# A nanobody on a helical face of prephenate dehydrogenase

## The covered surface

The nanobody covers a helical patch of prephenate dehydrogenase from Alteromonadaceae, where an exposed tyrosine lies among aliphatic and charged side chains. Every structure and binding effect described here is predicted by computation, not measured.

Target sequence, possibly a single domain: MSKIIEALNENLRVIYRKSVDADAALNTLQAKGKGKFDSVFVDGSGFTTRNKRFGPYVEELAGEVAQLVDADPSTLNKELPAIVKKIELLLTTLTQFKKTVS

Starting nanobody: QVQLVESGGGLVQAGGSLRLSCAASRRLSSFATMAWFRQAPGKEREFVAKIIIMIDITTYGDSVKGRFTISRDKGKNTVYLQMDSLKPEDTAVYYCAAQREFRFSDPPGSFDYWGQGTQVTVSS

Computed backbone of the complex, before any changes:
Amino acid sequence: MSKIIEALNENLRVIYRKSVDADAALNTLQAKGKGKFDSVFVDGSGFTTRNKRFGPYVEELAGEVAQLVDADPSTLNKELPAIVKKIELLLTTLTQFKKTVS
Amino acid sequence: QVQLVESGGGLVQAGGSLRLSCAASRRLSSFATMAWFRQAPGKEREFVAKIIIMIDITTYGDSVKGRFTISRDKGKNTVYLQMDSLKPEDTAVYYCAAQREFRFSDPPGSFDYWGQGTQVTVSS
């Protein structure tokens, strides 16, 4: 149980740092009048957030991970798959975004 | 019902060090983020440092990077600000603040709880 939470927090730490950089890059692009400014994710992502920046998605994910810290095993098993998908989606998207703007 | 109490402020010569403490009335894990802000006379309140409790990430304002360190005591409900290589420009009232919910952006208005502040004075 604590190993799972540690792994989630490790992934969230990476996501946070990459998102800070990504949103800074998006701010720079917007100031230059460059880049597309649609929502980062659309329907089907599992996120309820719709935003042109990564930060609000990290807020949603962090809130969900925080709710699992003291959750019983039944709740953890039920909620974990959706959280893992969000982590994977954010990591994949942040990595691809960095390649695009490099 | 949340109380934050700062301590450790005082008078110090330039180049010196101080360690501020912020004692919380609740477990630190009940907060998403703990932070230090400061306000010099006639200036707006300025972000100094934060620690995101869940993921243990620290972030610093540009003017204090490399000189200040935020940390926490997991056994106590206490957050610290170690201030080294102090400059007269660091003179301010230092405030401890806490967020209940994680916010990616950290303007002062996003913090739910504030301490009363502790004075730090750095003489030349």
């Amino acid at each position: 149980m604590s190993k799972i939470i540690e792994a989630l927090n490790e992934n969230l730490r990476v996501i946070y740092r990459k998102s800070v950089d990504a949103d800074a890059a998006l701010n720079t692009l917007q100031a230059k009048g460059k880049g597309k400014f649609d929502s980062v994710f659309v329907d089907g992502s599992g996120f309820t957030t719709r935003n042109k920046r990564f930060g609000p998605y990290v807020e949603e994910l962090a809130g969900e991970v925080a709710q699992l810290v003291d959750a019983d095993p039944s709740t953890l098993n039920k909620e974990l798959p959706a959280i893992v998908k969000k982590i994977e989606l954010l990591l994949t998207t942040l990595t691809q975004f960095k390649k695009t703007v490099s | 019902q949340v109380q934050l109490v700062e301590s450790g402020g005082g008078l110090v010569q330039a180049g010196g060090s101080l360690r501020l403490s912020c004692a919380a009335s609740r477990r630190l894990s009940s907060f998403a983020t703990m932070a230090w802000f400061r306000q010099a006379p006639g200036k707006e309140r300025e972000f100094v440092a934060k620690i995101i409790i869940m993921i243990d990430i620290t972030t610093y304002g540009d003017s204090v990077k490399g000189r200040f360190t935020i940390s926490r005591d997991k056994g106590k409900n206490t957050v610290y600000l170690q201030m080294d290589s102090l400059k007269p420009e660091d003179t301010a009232v230092y405030y401890c603040a806490a967020q209940r919910e994680f916010r990616f952006s950290d303007p002062p208005g996003s913090f739910d709880y504030w301490g009363q502040g502790t004075q730090v004075t750095v003489s030349s």

Numbering is sequential along each chain, without an antibody scheme. The patch spans target N9 to V20 on one side and G55 to A66 on the other, and the nanobody meets it with CDR2 and CDR3. All changes are in the nanobody. Each mutant is built on and compared with the baseline, the best design up to that point.

## The loops around target Y16

I52→Y + F104→Y gives much lower predicted affinity. In the baseline, I52 in CDR2 rests against target Y16, while F104 in CDR3 lies among target Y16, S19, V20, G55, V58 and E59. The mutant has no reliable pose. Added bulk or hydroxyl groups may disrupt this packing, but the two changes cannot be separated.

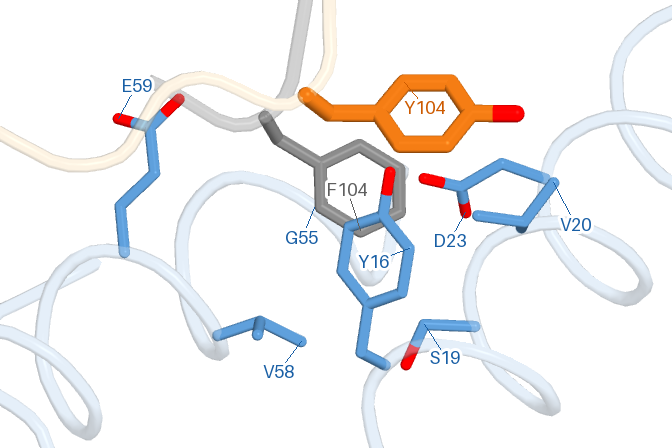
F104→Y is overlaid on the earlier pose near target Y16, V20 and V58, with the old side chain gray, the new one orange and target residues blue. Dashes in these pictures mark polar contacts in a single prediction; the description keeps to bonds found in a majority of the models.

With M54→Y + I55→L, predicted affinity is about the same. In CDR2, M54 packs against target L12, A62, V65 and A66, whereas tyrosine only grazes the surface. L55 keeps the backbone hydrogen bond to target R13 and the packing with N9 and L12, but loses that with R13 and Y16. This end of the loop appears to tolerate looser packing.

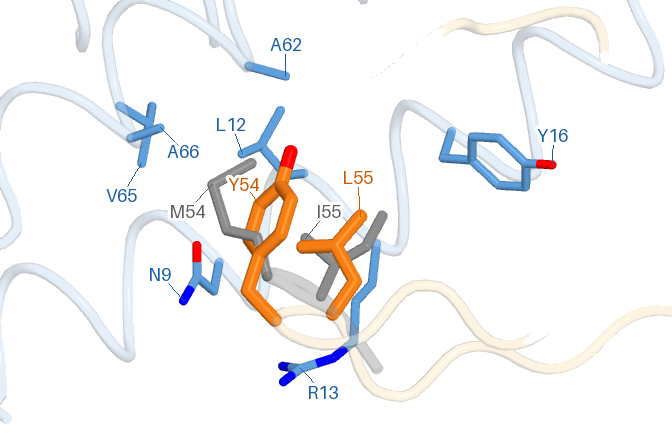
M54→Y and I55→L are shown with target N9, L12, R13 and A62.

Predicted affinity is far lower for M54→D + F104→L, which yields no dependable pose. Aspartate brings a charge to the nonpolar spot that M54 covers, and leucine removes the ring lying between target Y16 and V58. Either could be responsible.

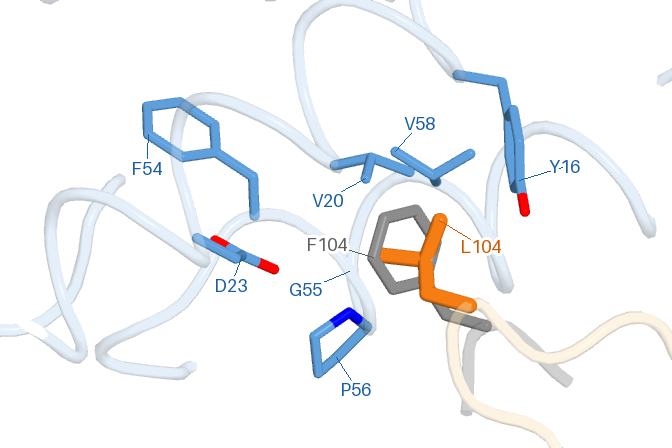
F104→L is placed on the earlier pose beside target Y16, V20 and V58.

I55→M alone raises predicted affinity and becomes the baseline. Methionine keeps isoleucine's contacts with target L12, R13 and Y16, including the backbone hydrogen bond to R13, but no longer packs against N9. A flexible, unbranched chain may fit more comfortably, although the contacts do not explain the gain.

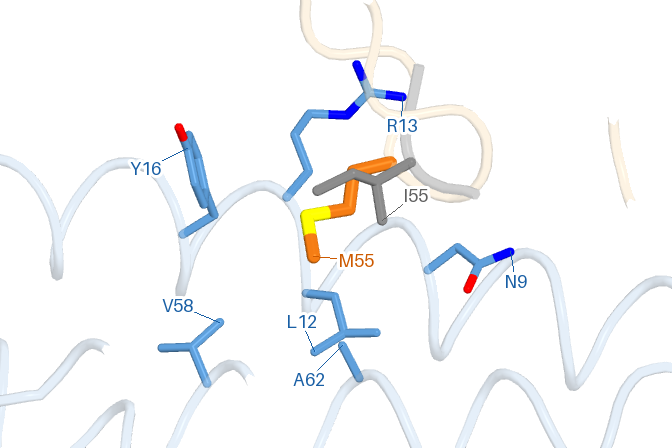
I55→M is shown beside target L12, R13 and Y16.

For K50→S + F104→L, predicted affinity is much lower, and the pose is uncertain. K50 in CDR2 only brushes target Y16 in this baseline, while F104 packs broadly and hydrogen-bonds to target E59 through the backbone. Leucine at 104 again accompanies a large loss, which suggests the ring matters but does not clear S50.

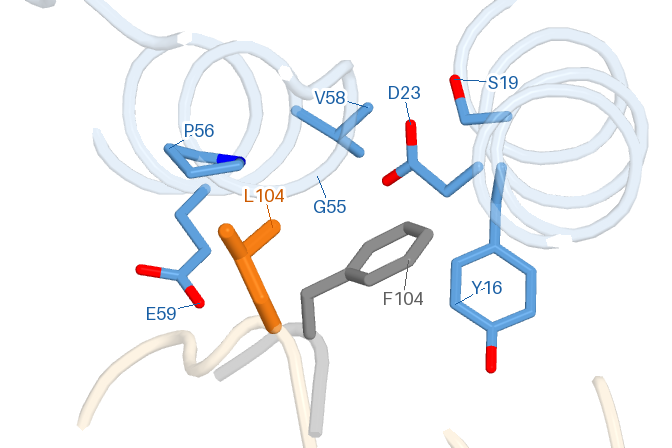
F104→L is superimposed on the earlier pose near target Y16, S19 and E59.

I52→Y + F102→Y also leaves predicted affinity far lower, with no trustworthy pose. I52 and the CDR3 residue F102 both touch target Y16, and F102 extends to V58, E59 and A62. Tyrosines may crowd this shared space or bury unpaired hydroxyls.

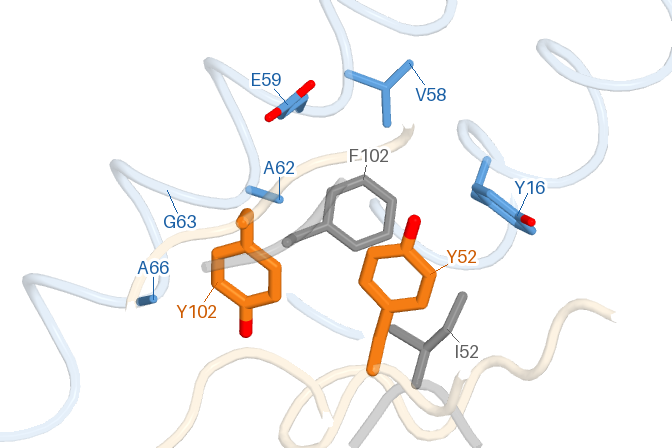
I52→Y and F102→Y appear with target Y16, V58, E59 and A62.

## The flanks of the contact

R27→K + I57→L leaves predicted affinity essentially unchanged. Position 27, in CDR1, has no lasting target contact with either side chain. In CDR2, leucine reproduces the packing of I57 against target R13, Y16 and R17, so a similar aliphatic shape seems sufficient.

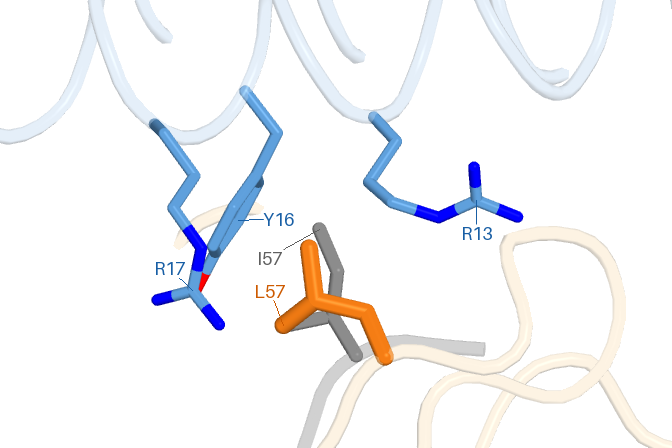
I57→L is shown against target R13, Y16 and R17.

Predicted affinity is higher with T59→V + S105→R, and both changes enter the baseline. T59 in CDR2 only skims target Y16, but valine, with a methyl in place of the hydroxyl, packs against it. In CDR3, R105 touches target E59 as lightly as serine does. Better nonpolar packing and attraction to the glutamate are both plausible, and neither is isolated.

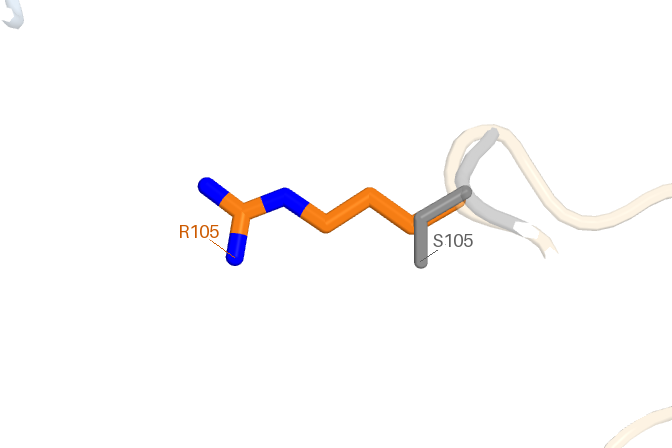
S105→R is shown with no target residue near enough to draw.

## The surface from target N9 to A62

D56→N + F102→M has much lower predicted affinity. In CDR2, N56 loses the backbone hydrogen bond that D56 makes with target R13. M102 still touches target Y16, V58 and E59, but not A62. Nanobody M54 also loses its backbone hydrogen bond to target N9 and its packing with A62 and V65. K50 gains a hydrogen bond to target Y16, which apparently cannot offset the loosening.

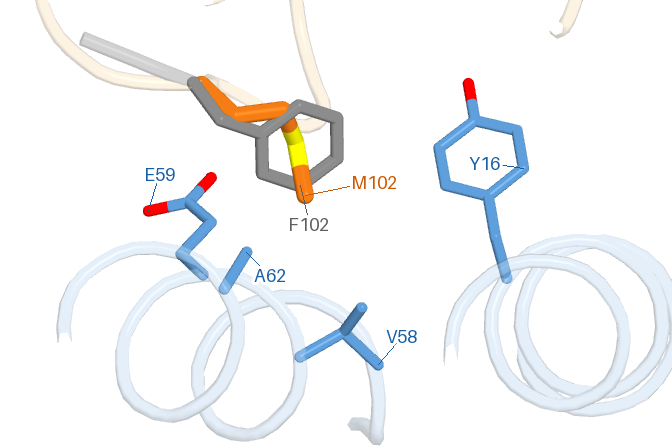
F102→M is drawn with target Y16, V58, E59 and A62.

With F102→D + R103→N, predicted affinity is far lower and no pose is reliable. R103 in CDR3 makes only glancing contact with target E59, while F102 packs against it and its neighbors. Replacing a ring with an acid and removing a positive charge could both be unfavorable beside this glutamate.

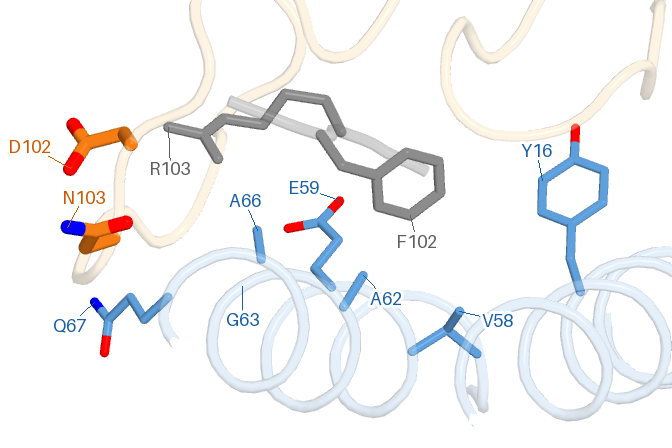
F102→D and R103→N are laid onto the earlier pose near target Y16, E59 and A62.

M54→Q + P107→A gives higher predicted affinity, and the pair is carried forward. Glutamine gives up methionine's packing with target N9, V65 and A66 but keeps the A62 contact and the backbone hydrogen bond to N9. It adds hydrogen bonds to N9 and to the A62 backbone, and nanobody K50 now hydrogen-bonds to target Y16. The amide bridging the helices is a likely source of the gain. Position 107 has no steady target contact before or after, though A107 could act through the shape of CDR3.

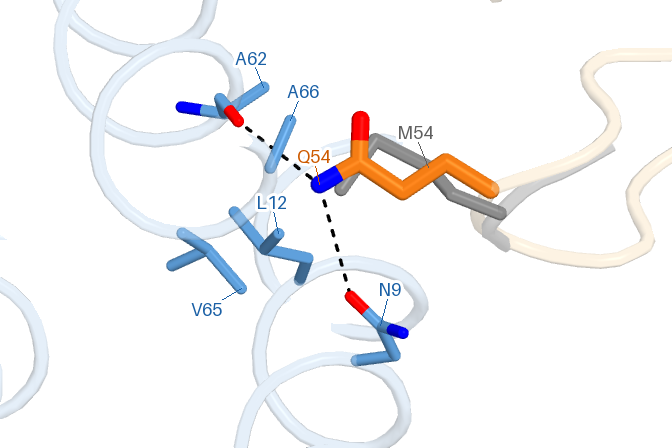
M54→Q is shown among target N9, L12, A62, V65 and A66.

Predicted affinity is much lower for Q54→K + F104→P, whose pose is undetermined. Lysine cannot both donate and accept hydrogen bonds as glutamine does. Proline removes the ring of F104 and constrains a backbone that hydrogen-bonds to target E59. Either could account for the loss.

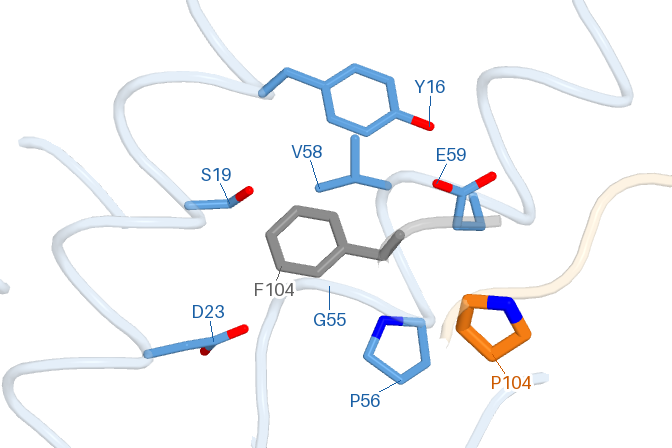
F104→P is shown near target Y16, S19, V58 and E59.

## CDR2 along target R13 and Y16

K50→Y on its own makes predicted affinity far lower and leaves no credible pose. The baseline lysine hydrogen-bonds to target Y16. A rigid ring probably cannot reproduce that geometry and may crowd neighboring side chains.

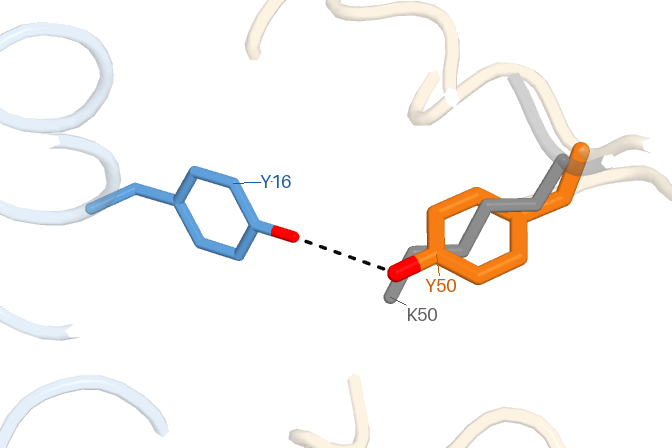
K50→Y is drawn beside target Y16.

For I57→V + F102→R, predicted affinity is again much lower, without a dependable pose. Valine shortens a side chain resting on target R13 and Y16. Arginine puts a charge where F102 meets target Y16, V58 and A62, and this seems the greater disturbance, even with E59 nearby.

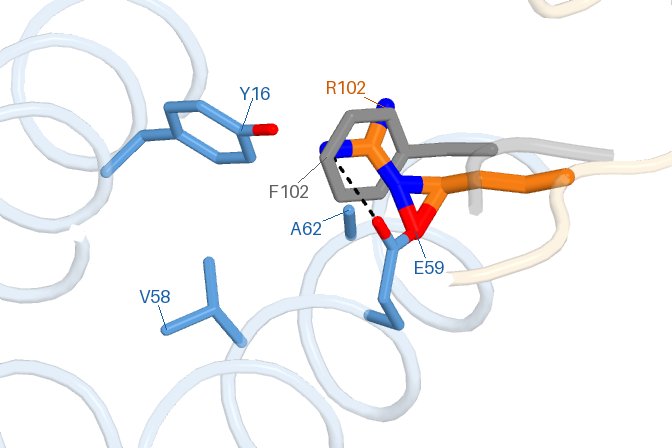
F102→R appears with target Y16, V58, E59 and A62.

Q54→D + I57→Y lowers predicted affinity sharply, and its placement is uncertain. Aspartate is shorter than glutamine and lacks the amide donor suited to the target A62 backbone. Tyrosine may be too large for the place of I57 against target R13 and Y16. Their separate effects are unknown.

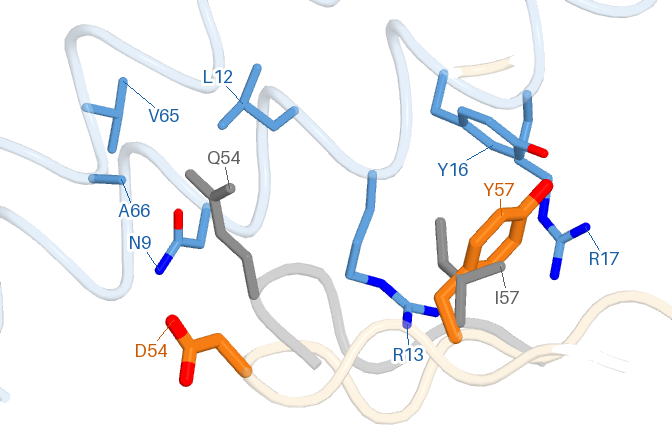
Q54→D and I57→Y are overlaid on the earlier pose near target N9, R13 and Y16.

Predicted affinity is far lower with I52→W alone. Tryptophan keeps isoleucine's contact with target Y16 and also reaches L12 and A62. However, nanobody Q54 loses its backbone hydrogen bond to target N9 and its hold on A62, shifting toward V69, while nanobody M55 picks up N9. The ring seems to displace the loop, and crowding would also fit both mutants carrying Y52.

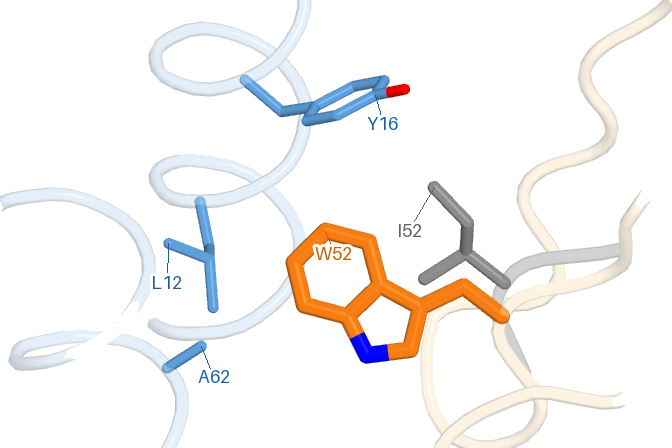
I52→W is shown with target L12, Y16 and A62.

D56→E + I57→V yields roughly equal predicted affinity, so the baseline stays. E56 loses the backbone hydrogen bond to target R13 and only brushes it, while V57 packs against R13 and Y16 as isoleucine does. This tolerance points to F102→R as the cause of the earlier loss with V57. It also suggests that the hydrogen bond at 56 is dispensable.

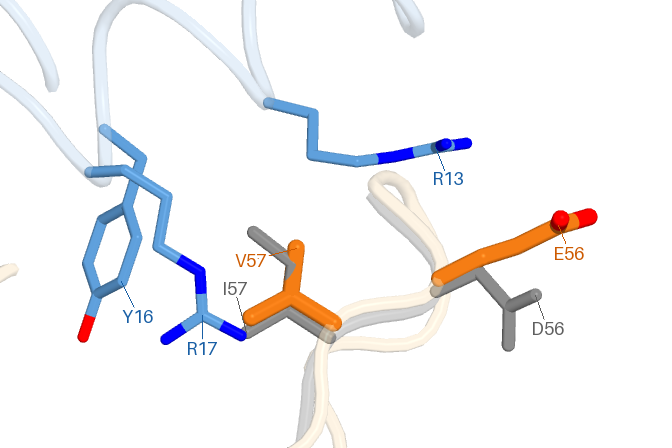
D56→E and I57→V are drawn beside target R13, Y16 and R17.

## The complete interface

The best design carries M54→Q + I55→M + T59→V + S105→R + P107→A. Its predicted affinity is much higher than that of the starting nanobody, and its interface is modelled with confidence.

Final nanobody: QVQLVESGGGLVQAGGSLRLSCAASRRLSSFATMAWFRQAPGKEREFVAKIIIQMDITVYGDSVKGRFTISRDKGKNTVYLQMDSLKPEDTAVYYCAAQREFRFRDAPGSFDYWGQGTQVTVSS

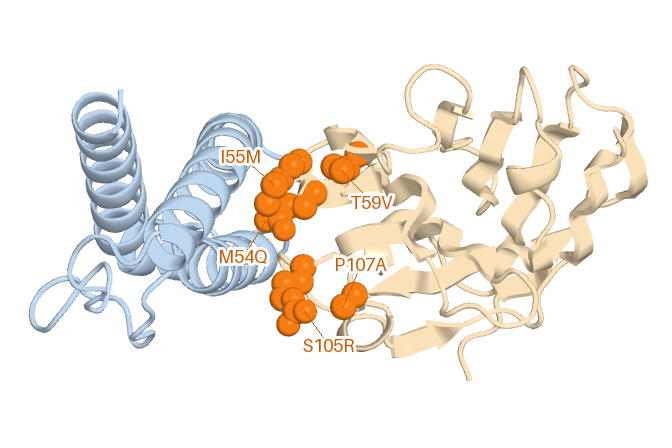
The whole final complex shows the target in pale blue, the nanobody in pale orange and side chains that differ from the start as orange spheres.

The predictions favor a binder that surrounds target Y16, with a hydrogen bond from K50, compact aliphatic side chains at 52, 57 and 59, and phenylalanines at 102 and 104 that also reach target V58 and E59. Every mutant replacing either phenylalanine has much lower predicted affinity, although each carries a second change. Position 57 accepts isoleucine, leucine or valine.

Toward target N9, L12 and R13, the predictions favor flexible methionine at 55 and glutamine at 54, whose amide can link target N9 to the A62 backbone. The best design also retains R105 and A107, whose individual value is unresolved. The clearest things to avoid are large rings at 50 and 52, even when they add contact. Charged residues at 54 or 102 also look unfavorable, on the weaker evidence of paired changes.